Researcher: The target is a flavodoxin domain-containing protein from Eubacteriales.

Target sequence: MNKIVVIYRSVYGYTKTYAEMIAEELSCDLREYSEISPDDLLLYDTIIYGGGLYAIGINGINLIKKNYDKLKDKHLFVWATGSNPGDPEDLEAVWSHNFTDEMRKNIPMFYLRGGFDYNKLNGKHKIMMSLLKMKLKSMKNRTKNEDDLLKAYDAAEYHCNKDNIRQLTDAVMGL

Starting nanobody: QVQLVESGGGLVQPGRSLRLSCAASGYDISLDYMAWYRQAPGKQRELVASIIGGGRAFYADSVKGRFTISRDNGKNTVYLQMNSLKPEDTAVYYCNVLSLGYWGQGTQVTVSS

In silico complex, binder last:
């Protein structure tokens, strides 16, 4: 019997959306980060953790990192939810930043593209993106990508899609 | 510039064996979660086998007991040993670095009498 839990930490809802999709597909327990203690993790055979990606840091990953010695013989899976397309070089930097080599050897890692909604950004993120918006608007000539980013300020981008979880759920099911 | 090159495919009779290789260049795969996928005509690509950096392997039910995935980090290569091949194993086989989304071009395996 493989007891599975999906744990997530979500600020803007995208990570939660993916956590719900994954838990539904696997028919397993679903817990928000604050609802589960490190000792609760020991009850599960498979632990799937997802956090929002801020700069190159995975939100809440210390739940796994600080407890790794107790968890390393379990089946661990991690995903990061971010807004960008997830180019391989960017993902390499994320994985190297968040995990030791030992953890990286043991934990399959997945990038799931979430979304961008300017009007829902908090504090620091909203200030930074507001400055970028002003810069983009002042440009006489913009690339297609820059024009698309400007449109995203007025029309939220949403990339959450059940197809995106397939590699992760396949990996878990192949246990 | 990362490249994954699959080789070892071919036409074989049922019951025979093939060994696929996936050689990586431009990137050291020794830490990464590696997989073999396959795609038969008209079907979705499906996971066949996977292996973490530490060597623990996982298999689809349809190939358990017949296929073995392995890695040789010194050669920066992942292998798929396919024994007791069946016509149902006919597909293009792809190597993948799951965490990074790199895919090979694929190698054809055809099992037919």
């Amino acid at each position: 019997m493989n007891k599975i839990v999906v744990i997530y930490r979500s600020v803007y809802g995208y990570t939660k959306t993916y956590a719900e999709m994954i838990a539904e597909e696997l028919s397993c327990d679903l817990r928000e980060y604050s609802e589960i203690s490190p000792d609760d993790l020991l009850l599960y055979d498979t632990i799937i953790y997802g956090g929002g990606l801020y700069a190159i840091g995975i939100n809440g990953i210390n739940l796994i990192k600080k407890n790794y010695d107790k968890l390393k013989d379990k089946h661990l899976f991690v995903w990061a939810t971010g807004s960008n397309p997830g180019d391989p070089e960017d993902l390499e930097a994320v994985w190297s930043h968040n995990f030791t080599d030992e953890m990286r050897k043991n934990i399959p890692m997945f990038y799931l593209r979430g979304g961008f909604d300017y009007n829902k950004l908090n504090g620091k993120h909203k200030i930074m993106m507001s400055l970028l918006k002003m810069k983009l608007k002042s440009m006489k000539n913009r690339t297609k990508n820059e024009d698309d980013l400007l449109k995203a300020y007025d029309a939220a981008e949403y990339h959450c899609n059940k197809d995106n979880i397939r590699q992760l759920t396949d990996a878990v099911m192949g246990l | 510039q990362v490249q994954l090159v699959e080789s070892g495919g071919g036409l074989v009779q049922p019951g025979r064996s093939l060994r696929l290789s996936c050689a990586a260049s431009g990137y050291d795969i020794s830490l990464d979660y590696m997989a073999w996928y396959r795609q038969a005509p008209g079907k979705q690509r499906e996971l066949v086998a996977s292996i973490i950096g530490g060597g623990r392997a996982f298999y689809a039910d349809s190939v358990k007991g017949r296929f073995t995935i392995s890695r040789d980090n010194g050669k920066n290569t992942v292998y798929l040993q396919m024994n007791s091949l069946k016509p149902e194993d006919t597909a293009v086989y792809y190597c993948n670095v799951l965490s990074l989304g790199y895919w090979g071009q694929g190698t054809q395996v055809t099992v037919s009498s």

Modeller: Every structure and binding outcome here is predicted from a modelled interface, not measured.

Researcher: Numbering each chain sequentially, binder L31 in CDR1 rests against target D101, R104 and K105. What does L31N do?

Modeller: It ranks lower than the start, which remains the baseline. Asparagine keeps target R104 and K105 but loses D101, so leucine probably covers this stretch better.

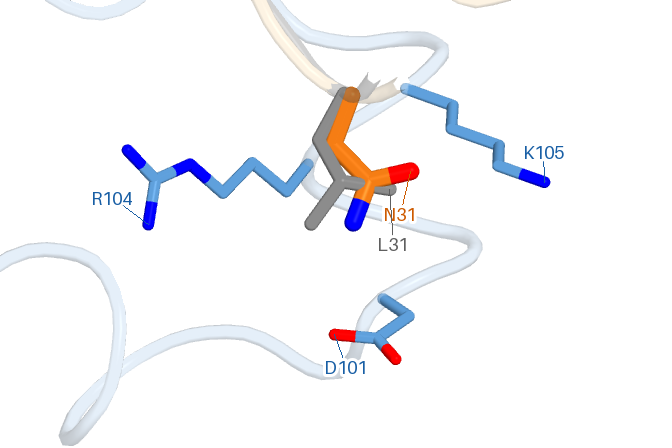
L31N beside target D101, R104 and K105, with the old side chain gray, the new one orange and target residues blue. These views use one predicted model apiece and draw its polar contacts as dashes; the text follows the consensus of the predictions, so the two can differ.

Researcher: In CDR2, G54 forms a backbone hydrogen bond with target K105, and F58 lies against target L175. How does G54A/F58N fare?

Modeller: Predicted binding is improved, making this the baseline. Alanine keeps the bond and adds packing against K105, while N58 only grazes target G174 and L175. Neither substitution can be credited alone.

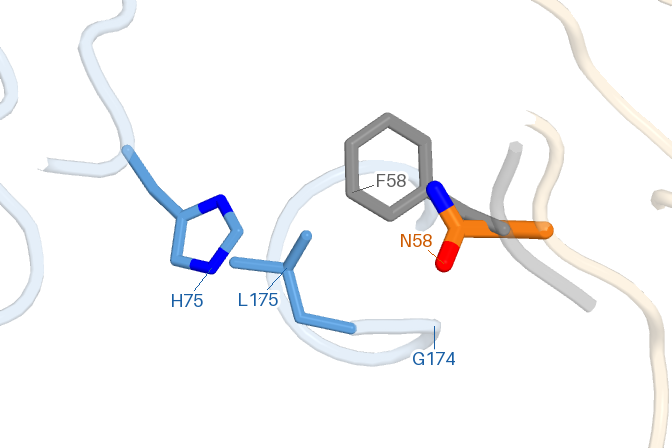
F58N near target H75, G174 and L175.

Researcher: Binder I52 now just brushes target K105, N106 and P108. What about I52L/A54G, which also removes that alanine's packing?

Modeller: This mutant scores above the baseline and replaces it. L52 settles against target N106 and P108, and G54 retains the backbone bond. Leucine's shape may fit better, though its effect isn't isolated.

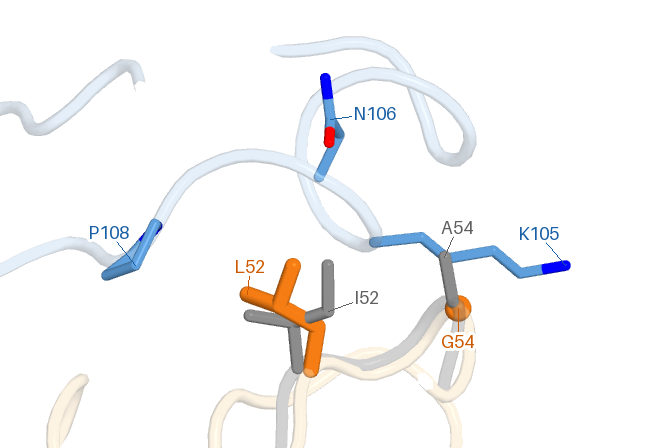
I52L/A54G with target K105, N106 and P108.

Researcher: Y33 in CDR1 contacts target P108 and A171, and L100 in CDR3 contacts target P88. What happens with Y33D/L100M?

Modeller: It ranks far lower, and the binder cannot be placed reliably. A charge replacing a ring beside nonpolar residues could be costly, but that is only inference.

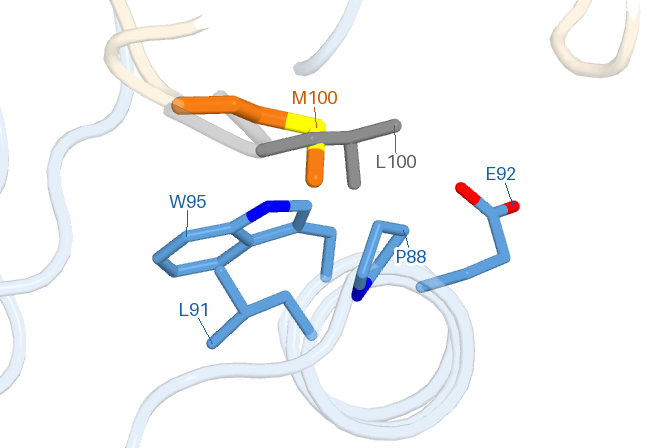
L100M with target P88, L91, E92 and W95.

Researcher: Y27 in CDR1 hydrogen-bonds to target E92 and R104. Suppose both tyrosines change, in Y27G/Y33I?

Modeller: Predicted binding is essentially unchanged, so the baseline stays. G27 has no stable contact, I33 meets target I107 and P108, and binder S99 gains contacts with target M109. Those gains may offset the losses.

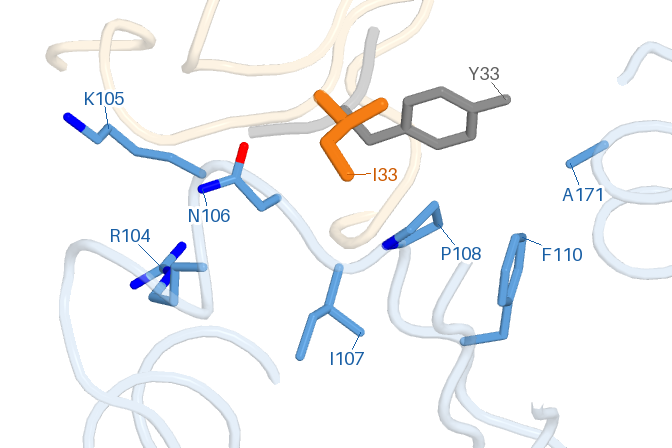
Y33I among target residues including I107, P108 and A171.

Researcher: How about L52T/L100G, changing the leucine against target N106 and P108 and the one against target P88?

Modeller: The pair scores far below the baseline. T52 only skims target K105, and G100 hardly reaches P88. Lost nonpolar packing, or a more flexible CDR3, is a plausible cause.

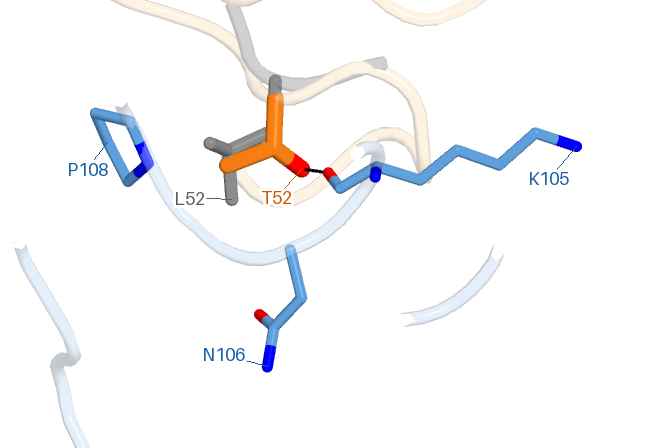
L52T beside target K105, N106 and P108.

Researcher: L98 in CDR3 sits against target F110. What does L98P give?

Modeller: It is predicted to bind better and becomes the baseline. Proline keeps the F110 contact and may hold the loop in a suitable shape. Binder S99 gains packing with target M109, as does binder N58 with target L175. Binder Y37 moves its hydrogen bond from target Q167 to D170.

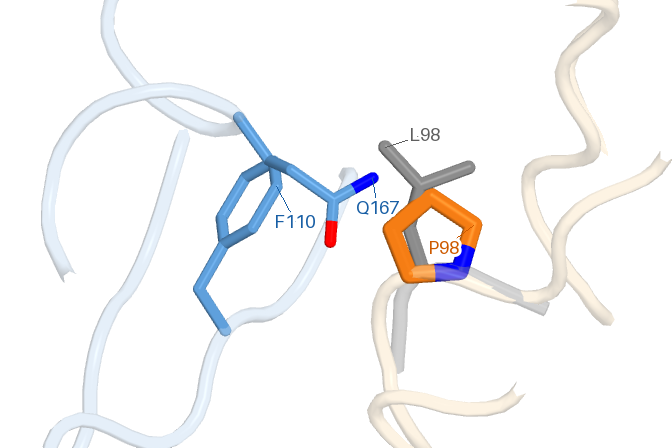
L98P with target F110 and Q167.

Researcher: And L100Y, enlarging the side chain that touches target P88?

Modeller: It ranks about level and isn't kept. Tyrosine spreads over target P88, L91, E92 and W95 and hydrogen-bonds to E92 and R104. Binder Y27 loses its bonds to those same two residues, suggesting that one tyrosine simply displaces the other.

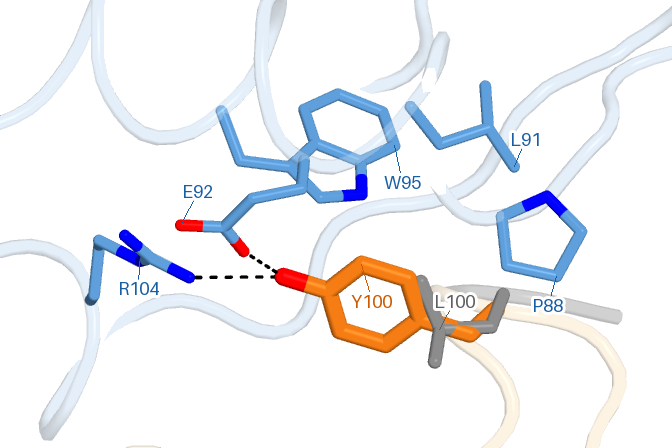
L100Y among target P88, L91, E92, W95 and R104.

Researcher: What if L52Y puts a ring where leucine meets target N106 and P108?

Modeller: Predicted affinity is about the same, and leucine stays. Tyrosine touches the same pair, so the extra bulk appears to add little.

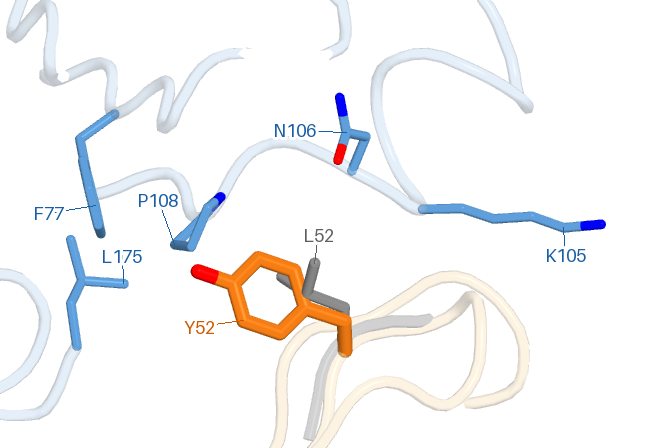
L52Y near target F77, K105, N106, P108 and L175.

Researcher: Binder G53 and G54 both bond backbone to backbone with target K105. How does G53L/G54P compare?

Modeller: Predicted binding is reduced. L53 leans on K105, P54 has no lasting contact, and both bonds disappear, which likely explains the drop. Proline has no backbone NH to donate and also restricts the turn.

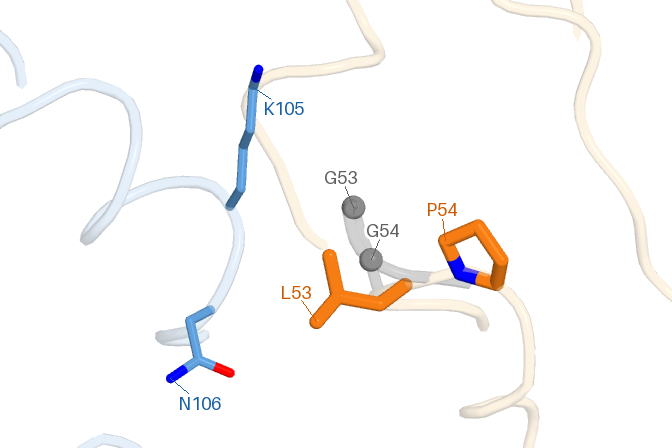
G53L/G54P by target K105 and N106, with the old binder laid onto the new pose.

Researcher: What about G53Q, changing just one of the glycines bonded to target K105?

Modeller: Its predicted affinity is much lower. Glutamine contacts target R104 and K105 and hydrogen-bonds to the R104 backbone, but the K105 backbone bond is gone and binder Y27 loses contacts. The new interactions apparently cannot replace glycine's close fit.

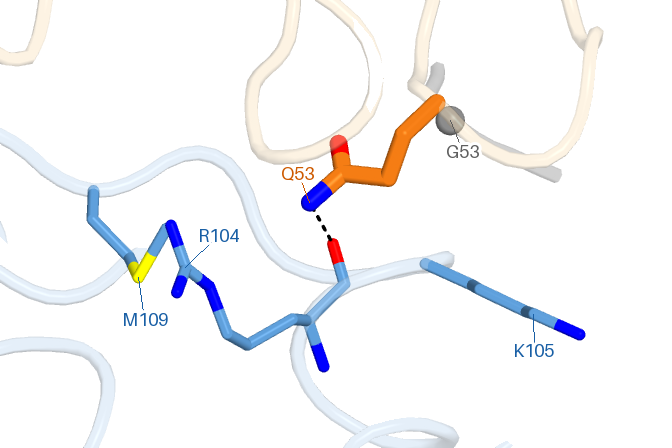
G53Q with target R104, K105 and M109.

Researcher: G54S/L100D alters the other glycine bonded to target K105 and the leucine on target P88. Where does it rank?

Modeller: About even with the baseline, which stays. Serine preserves the backbone bond and adds a hydrogen bond to target N106. Aspartate bonds to target W95 but approaches the target's negatively charged E92, so gains and repulsion may cancel.

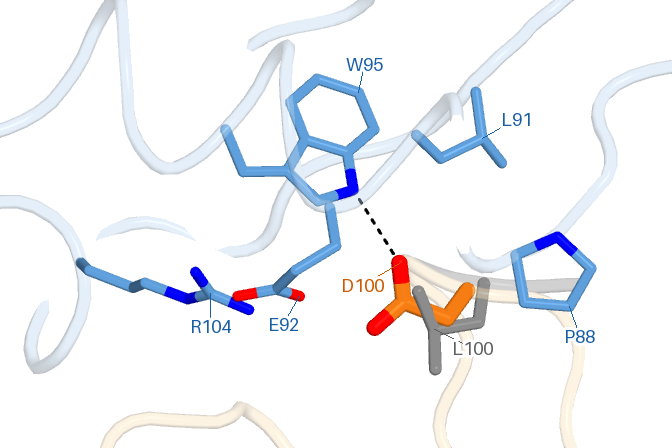
L100D among target P88, L91, E92, W95 and R104.

Researcher: S99 in CDR3 nestles against target W95 and M109, bonding to both through its backbone. What does L52I/S99A do, with the leucine on target N106 and P108 changing too?

Modeller: It scores about the same and isn't adopted. I52 keeps only P108, while alanine preserves serine's contacts, suggesting the hydroxyl is dispensable.

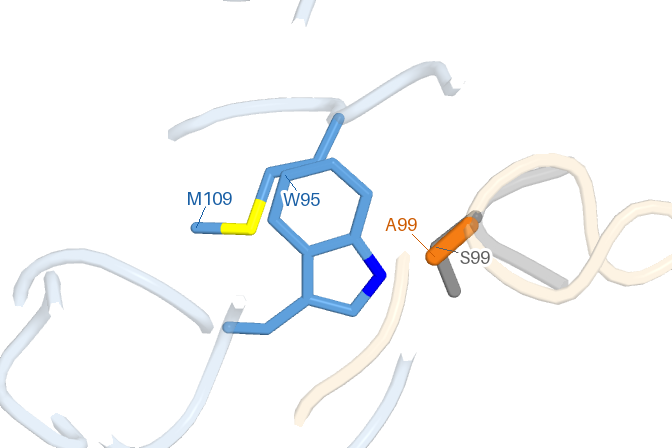
S99A beside target W95 and M109.

Researcher: D28 in CDR1 has no consistent target contact. How does D28T/L52T fare, again replacing the leucine on target N106 and P108?

Modeller: Predicted binding hardly moves, and the baseline stands. T28 stays unengaged, while T52 trades packing for a hydrogen bond to the target K105 backbone. This tolerance points toward L100G in the earlier L52T/L100G drop, although the baseline has since changed.

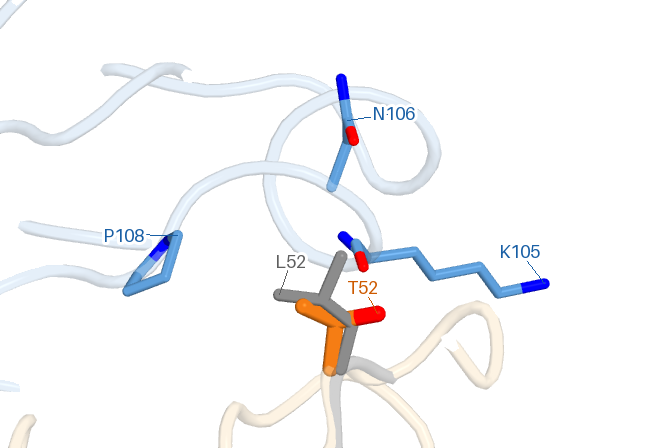
L52T with target K105, N106 and P108.

Researcher: And G53N/L100P, at the glycine bonded to target K105 and the leucine touching target P88?

Modeller: This mutant ranks far lower, with no dependable pose to read contacts from. Losing G53 is a likely cause given its other replacements, but proline could also distort CDR3.

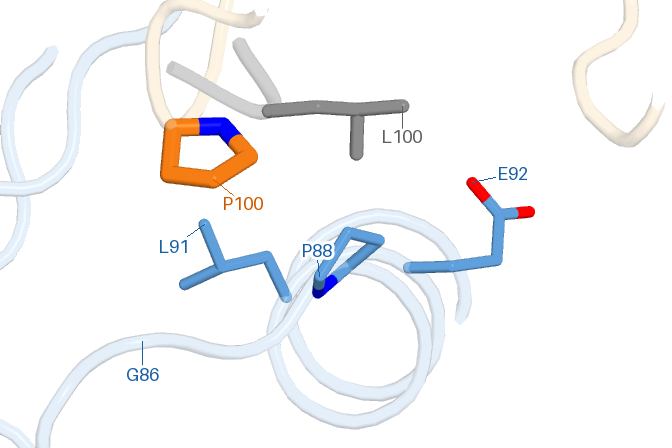
L100P near target G86, P88, L91 and E92, with the mutant laid onto the earlier design's pose.

Researcher: What does G53K alone do at that backbone contact with target K105?

Modeller: It is predicted to bind much worse. Lysine lies against target R104 and K105, but the backbone bond is lost, as are binder Y27's hydrogen bonds. Charge repulsion may contribute, though neutral glutamine's similar result suggests that the side chain itself is the problem.

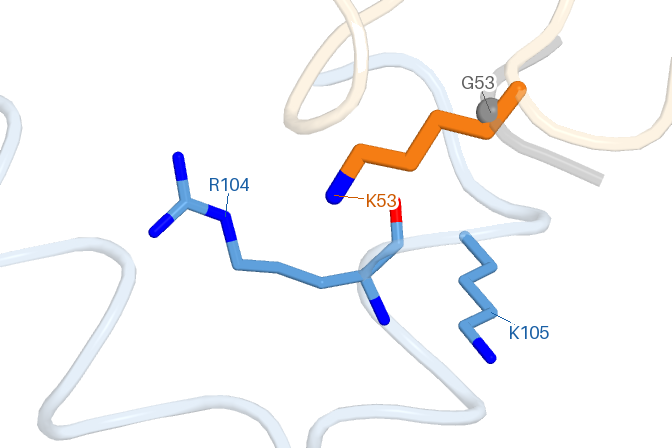
G53K beside target R104 and K105.

Researcher: Which design is best overall?

Modeller: The one carrying I52L/F58N/L98P, which ranks far higher than the start and has a confidently predicted interface.

Its sequence: QVQLVESGGGLVQPGRSLRLSCAASGYDISLDYMAWYRQAPGKQRELVASILGGGRANYADSVKGRFTISRDNGKNTVYLQMNSLKPEDTAVYYCNVPSLGYWGQGTQVTVSS

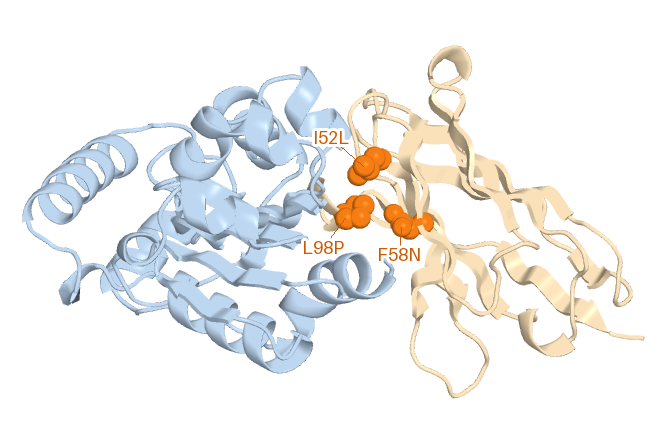
The final complex, with the target pale blue, the binder pale orange and side chains differing from the start as orange spheres.

Researcher: What does this target want from a binder?

Modeller: The predictions favor backbone bonding in two places: binder 53 and 54 with target K105, and binder 99 with target W95 and M109. That means glycine at 53, a small residue at 54, and serine or alanine at 99.

Around these, they favor proline at 98 against target F110 and a hydrophobic side chain at 33 against target P108. Leucine suits 31, along target D101, R104 and K105, and also 52, although that position accepts isoleucine, tyrosine or threonine. Position 58 needs no ring. Position 100, near target P88, tolerates leucine, tyrosine or aspartate.

Polar contacts complete the modelled interface: binder D32 forms a salt bridge with target R104, while binder Y27, Y37, R56 and N96 hydrogen-bond to target E92, D170, H75 and Q167, respectively.

The predictions argue most clearly against replacing G53, and also against L31N. Y33D, G54P, L100G and L100P are suspect, but appear only in paired substitutions. Extra contacts seem to offer little when they displace existing ones.